User: The target is a bacterial RNA methyltransferase.

Target sequence: MEQITSAQNNRIKQANKLKKKRERDKTGLALIEGVHLIEEAYQSGIVITQLFAIEPARLDQQIIAYAQEVFEINMKVAESLSGTVTPQGFFAIIEKPQYDISKAQQVLLIDRVQDPGNLGTLIRTADAAGMDAVIMEKGTTDPYQDKVLRASQGSVFHLPVMTQDLDTFITQFNGPVYGTALENAVAYKEVTSSDSFALLLGNEGEGVNPELLAHTTQNLIIPIYGKAESLNVAIAGSILLYHLKG

Starting minibinder: VPPWLDPEYSPRTRERKRRARIRALRNQIPGIRKLIAKAEAAGDSPENRKKIATLRELLVEAEAELAELQ

Here is the predicted structure of the unmutated complex.
């Protein structure tokens, strides 16, 4: 097994470039860290192009064989890939998957959520609720950044998570589209579950783009009985998703 | 018990999990075949024979599981 002992090695430099969205978009690749995410990617049929491990023998033989290339690394290299925190010492470069969502009936639509923790939590919640897909508008934070991958805890690989023009998607969607806005809204408990629906969540500060709201079937609110001005978007999304699922 | 057979899930949830597993297997199988072909082209060695044996086991298992799910 080939060893890499210098953070200046070209493979390590290329892996570090994948921390930037521009490089992920250009290559269609992503960098993931930790045994759990690597196992989830493998189980989901994600292509693993390069695997970097301090102790490769601690990974399942099946994952090692499945990876196109496997490298043993030292702690200096692991610290470079993970920064200065205590790294797990296991990393992979993956091909970002592509999906066919033409049969998706229950979808979460995300308009420009910016916080990685919120996005990761929403992806994990959509997975747990049994949604068919998470579809994001341009300007939403990237699900393949480290903070989102960690927050989603593998859910990013369990269901389709992709970017599409939401205006186009909504106009073609067969089923109710529920917005989250005060205008022309009803309390969420007034709406019942159905086999097909889309839920549209918006930016933490600005909410949903008004142009998208013009195409919603019905806007929903979560009544607030205390002094809080609003709920966190991931919390609001969780309440609404589980209600709409029945 | 596999998730697509687990009675704790609704029929719709079981079907979603079954389709997800089919998708994963359909992605894995071509990749495993390419890796076997690459390893066969790389020459004969004890390490390479072990890699090919592992990949062939994975392929047989994946193909069998896919056939049962379809």
């Amino acid at each position: 097994m080939e060893q890499i002992t210098s953070a200046q090695n070209n493979r390590i430099k290329q892996a570090n470039k994948l921390k930037k969205k521009r490089e992920r978009d250009k290559t269609g690749l992503a960098l993931i860290e930790g045994v759990h995410l690597i196992e989830e990617a493998y189980q989901s049929g994600i292509v693993i192009t390069q695997l970097f491990a301090i102790e490769p023998a601690r990974l399942d033989q099946q994952i090692i064989a499945y990876a196109q290339e496997v490298f043993e690394i030292n702690m200096k290299v692991a610290e470079s890939l993970s920064g200065t925190v205590t790294p797990q010492g296991f990393f992979a470069i993956i091909e970002k998957p592509q999906y066919d969502i033409s049969k998706a009936q229950q979808v979460l639509l995300i308009d420009r959520v910016q916080d990685p923790g919120n996005l990761g939590t929403l992806i994990r919640t959509a997975d747990a609720a049994g949604m068919d897909a998470v579809i994001m508008e341009k300007g939403t934070t990237d699900p393949y950044q480290d903070k989102v991958l960690r927050a989603s805890q593998g859910s990013v690989f369990h269901l389709p998570v992709m970017t599409q023009d939401l205006d186009t998607f909504i106009t073609q969607f067969n089923g109710p589209v529920y917005g989250t806005a005060l205008e022309n809204a009803v309390a969420y408990k007034e709406v019942t579950s159905s086999d097909s629906f889309a839920l549209l969540l918006g930016n933490e500060g600005e909410g949903v783009n008004p142009e998208l709201l013009a195409h919603t079937t019905q806007n929903l609110i979560i009544p607030i009985y205390g002094k809080a001005e609003s709920l966190n978007v991931a919390i609001a999304g969780s309440i609404l998703l589980y209600h709409l699922k029945g | 018990v596999p998730p697509w057979l687990d009675p704790e899930y609704s029929p719709r949830t079981r079907e979603r999990k079954r389709r997800a597993r089919i998708r994963a297997l359909r992605n894995q199988i071509p990749g495993i075949r390419k890796l076997i072909a690459k390893a066969e082209a790389a020459g004969d060695s004890p390490e390479n024979r072990k890699k090919i044996a592992t990949l062939r086991e994975l392929l047989v298992e994946a193909e069998a599981e896919l056939a049962e799910l379809q």

All structures and changes in binding here are predictions, not measurements. What do the binder substitutions R21Y, Q28Y, K50T and L58K do together?

Reply: This variant is predicted to be very harmful, so the starting design remains the baseline. Originally, binder R21 and Q28 hydrogen-bond to the target backbone at Q43 and Y42, while binder L58 rests against target Q62. The variant cannot be placed reliably, and no single substitution can be blamed.

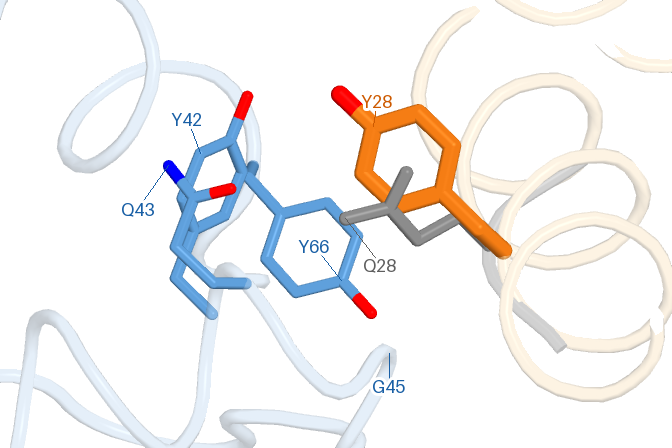
Q28Y overlaid on the earlier pose near target Y42, Q43, G45 and Y66, with the old side chain gray, the new one orange and target residues blue. Throughout, dashed lines are the polar contacts of just the one model drawn; a bond that most other predictions lack is treated as absent in the text.

User: What about L58F alone?

Reply: It is computed to be strongly unfavorable. On the binder's second helix, leucine lies against target Q62, whereas phenylalanine meets target Y42 instead. The larger, rigid ring may fit this spot poorly.

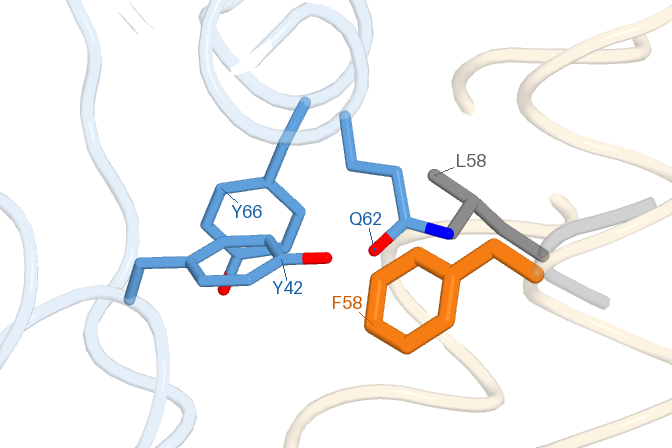
L58F beside target Y42, Q62 and Y66.

User: And R16V, R23K, K50R and L58E?

Reply: The combination is predicted to be harmful. Valine at binder position 16 keeps contact with target G130 but loses arginine's salt bridge and backbone hydrogen bond to target D127. Binder K17 takes over those bonds, and binder E58 adds a hydrogen bond to target Y42, so the contacts give no clear explanation.

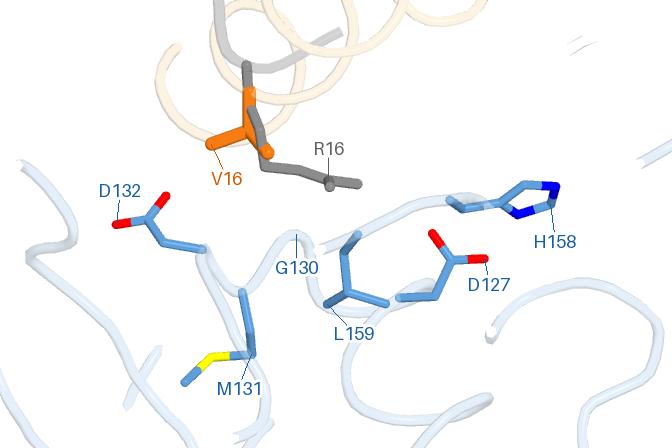
R16V near target D127, G130, M131 and D132.

User: How does R12W fare?

Reply: It is computed to be unfavorable. R12, on the binder's first helix, hydrogen-bonds to target Q106 and forms a salt bridge with target D132. Tryptophan instead leans on target A129, G130 and K245, which apparently does not make up for the lost polar interactions.

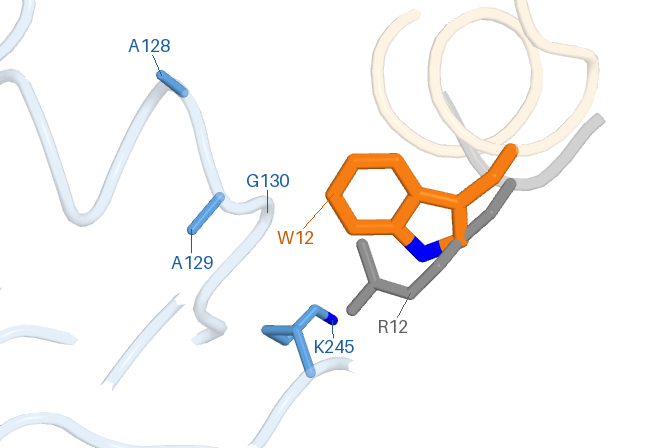
R12W near target A129, G130 and K245, with the old binder overlaid on the new pose.

User: What happens with A24L?

Reply: This substitution is predicted to be very harmful. Binder A24 sits against target S44, and with leucine no dependable binding arrangement emerges. There is probably room for only a small side chain.

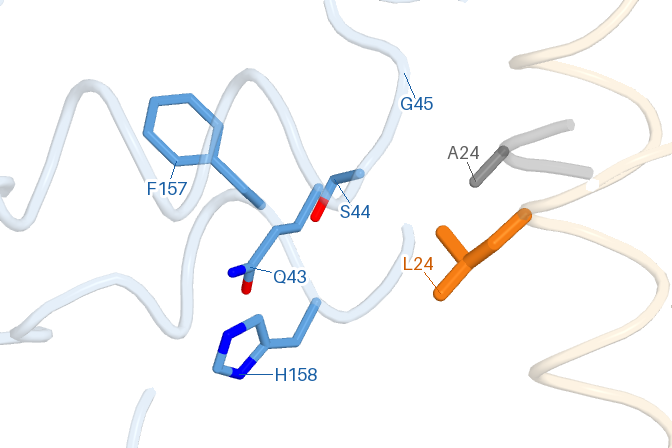
A24L near target Q43, S44, G45 and H158.

User: And T13D?

Reply: T13D is predicted to be helpful, and it enters the baseline. Threonine has no lasting contact with the target, whereas aspartate forms a salt bridge with target K245. That lysine lies near binder R12 in the starting design, so a negative charge may also ease repulsion between them.

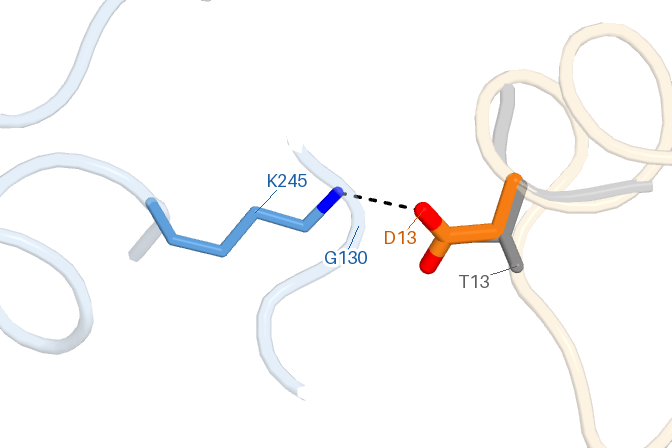
T13D beside target G130 and K245.

User: What does G31N do?

Reply: Its effect is computed to be favorable, so it joins T13D in the baseline. Glycine offers no side chain, while asparagine reaches from the first helix to target V47 and Y66, plausibly filling unused space at the interface.

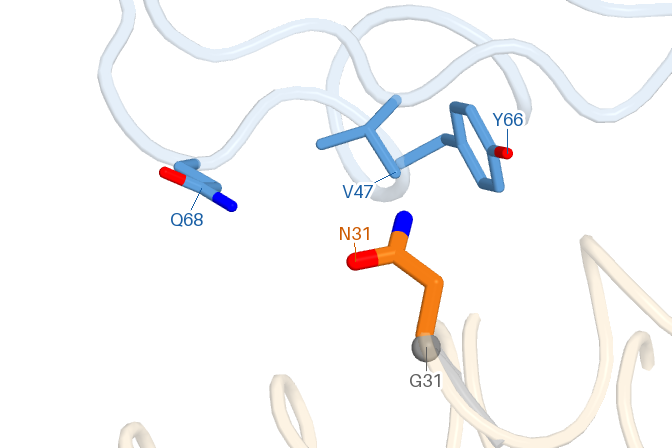
G31N beside target V47, Y66 and Q68.

User: How about R21K, Q28M, K51R and E57K?

Reply: Together they are predicted to be helpful, and all four carry forward. Binder M28 gives up glutamine's backbone hydrogen bond but lays a flexible, nonpolar chain against target Y42, G45 and Y66. Binder R51 adds hydrogen bonds to the target backbone at A65 and A67. Binder K21 only grazes target Q43, and binder K57 makes no persistent contact. Positions 28 and 51 are plausible contributors, but this variant cannot separate them.

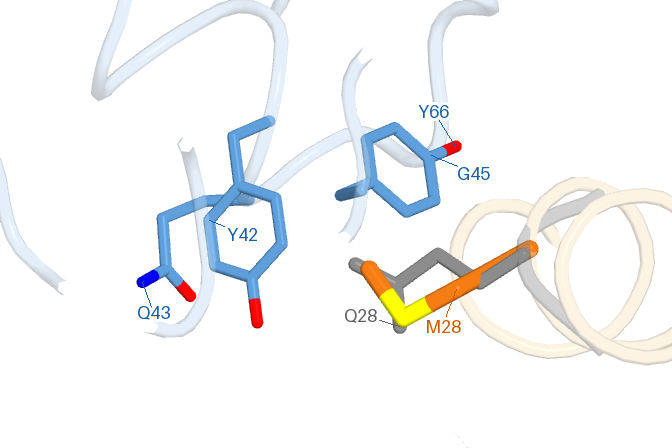
Q28M among target Y42, Q43, G45 and Y66.

User: What follows from D13I, N27R, M28L and R51W?

Reply: This set is computed to be unfavorable. The binder shifts, losing the salt bridge from its D13 to target K245 and the bonds from its R51 to the target backbone. Binder R27 and L28 both touch target Y66. The lost polar links may matter, though the causes are entangled.

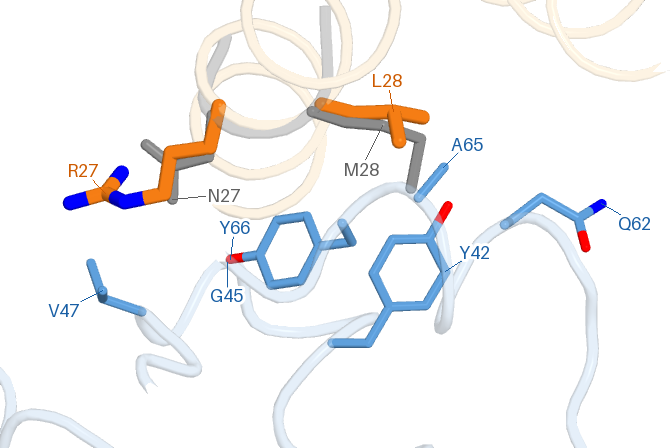
M28L and N27R near target Y42, V47, A65 and Y66, with the old binder overlaid on the new pose.

User: And L35Y?

Reply: Tyrosine here is predicted to be harmful. Binder L35 touches both target Y66 and Q68, while tyrosine keeps only Q68, and binder N31 loses contact with target V47. The bulkier ring seems to disturb the local fit.

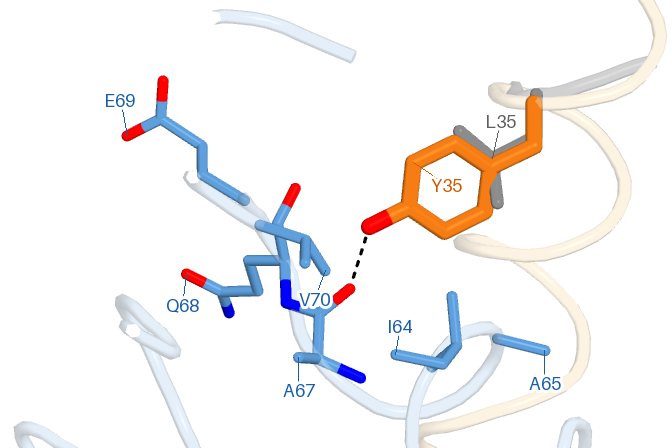
L35Y near target A65, A67 and Q68, with the old binder overlaid on the new pose.

User: What about R12N?

Reply: It is computed to be unfavorable. The bonds to target Q106 and D132 disappear, as does the neighboring salt bridge between binder D13 and target K245. Like tryptophan, asparagine lacks the long, positively charged chain this position appears to need.

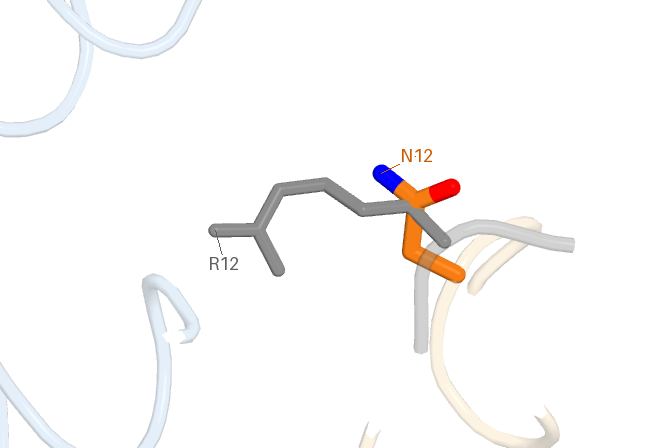
R12N with the old binder overlaid on the new pose and no target residue near enough to draw.

User: How does N31Y compare?

Reply: It is predicted to be harmless, with no clear gain, so the baseline keeps N31. Asparagine already contacts target V47 and Y66 and hydrogen-bonds to the latter. Tyrosine also reaches target Q68 and bonds to the target backbone at I48 and Y66. The contacts do not explain why this brings no benefit.

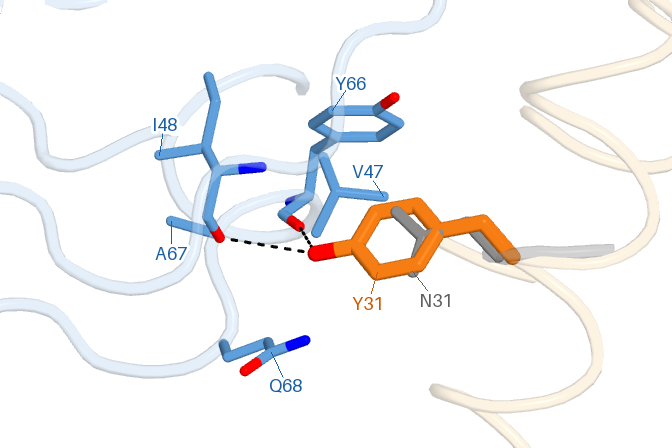
N31Y beside target V47, I48, Y66 and Q68.

User: And N27Y?

Reply: The change is computed to be about neutral, and binder N27 stays. Tyrosine retains the contact with target G45, extends to target P97 and Y99, and hydrogen-bonds to the target backbone at Q98. There seems to be room for a ring, but little to gain from one.

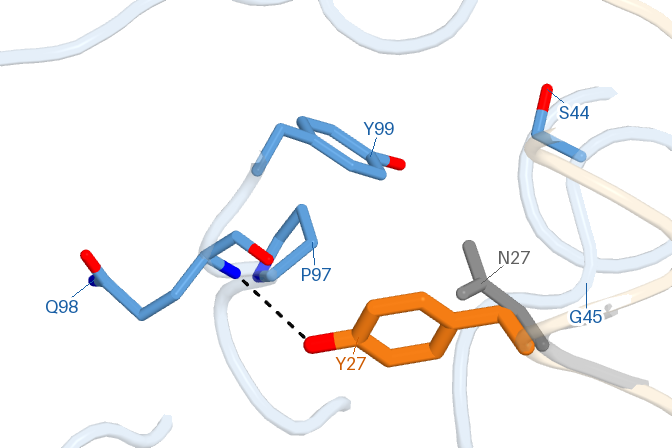
N27Y beside target G45, P97, Q98 and Y99.

User: What does R51W do by itself?

Reply: On its own it is predicted to be harmful. Tryptophan keeps the contact and backbone hydrogen bond with target A65 but loses the bond to target A67. Arginine's several donor groups probably bridge the two backbone carbonyls better, and new bonds from binder R16 to target D127 and M131 apparently do not compensate.

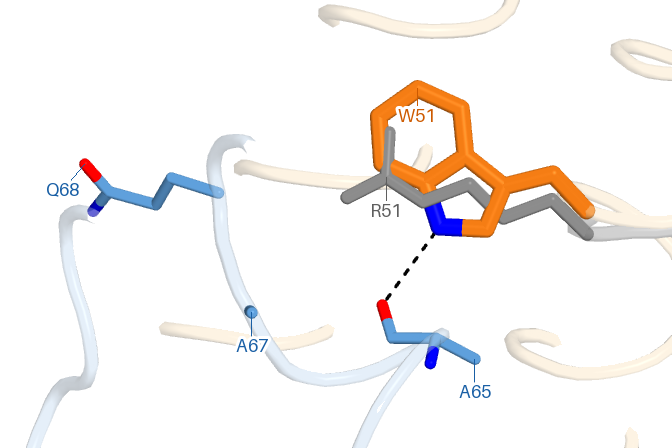
R51W beside target A65, A67 and Q68.

User: How about R12H, R23V, L55Y and L58F?

Reply: This variant is computed to be strongly unfavorable, and its placement on the target is uncertain. In the baseline, binder R12 bonds to target Q106 and D132, binder R23 lies against target Y99 and P160, and the two leucines meet target A65 and Q62. L58F alone is predicted to be very harmful in the starting design, but its share here is unknown.

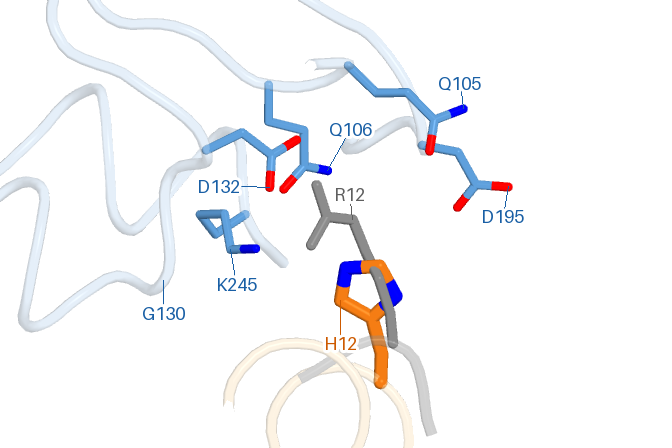
R12H near target Q106, G130, D132 and K245.

User: Which design is best overall, and what does this target want?

Reply: The best carries T13D, R21K, Q28M, G31N, K51R and E57K. It is predicted to bind far better than the starting design, with a confidently modelled interface.

Final sequence: VPPWLDPEYSPRDRERKRRAKIRALRNMIPNIRKLIAKAEAAGDSPENRKRIATLRKLLVEAEAELAELQ

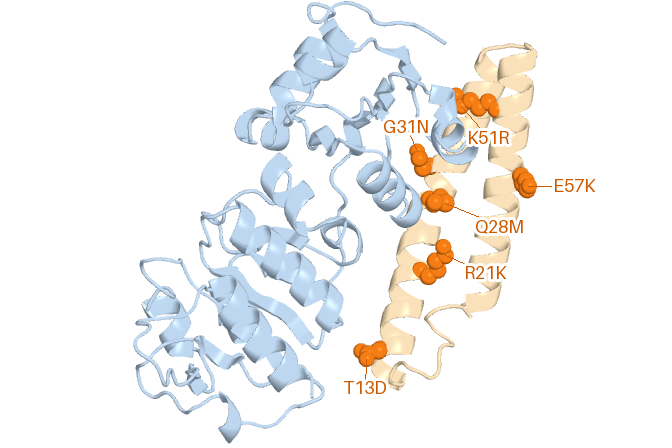
The final complex, with the target pale blue, the binder pale orange and side chains that differ from the start as orange spheres.

The predictions favor complementary charges early in the binder's first helix: arginine at 12 for target Q106 and D132, and aspartate at 13 for target K245. Binder R16 and R23 add contacts with target G130, Y99 and P160, though neither is changed in isolation.

Farther along, they favor a small residue at binder position 24, facing target S44, and a close fit around target Y66 from binder M28, N31, I32 and L35. Asparagine and tyrosine serve about equally at 31, while the support for methionine at 28 comes only from a combined variant. On the second helix, they favor arginine at 51 for the target backbone at A65 and A67, and leucine at 58 against target Q62.

They argue against replacing binder R12 with tryptophan or asparagine, and against leucine at 24, tyrosine at 35, tryptophan at 51 or phenylalanine at 58. Tyrosine is tolerated at 27 or 31, but extra contacts alone do not ensure better predicted binding.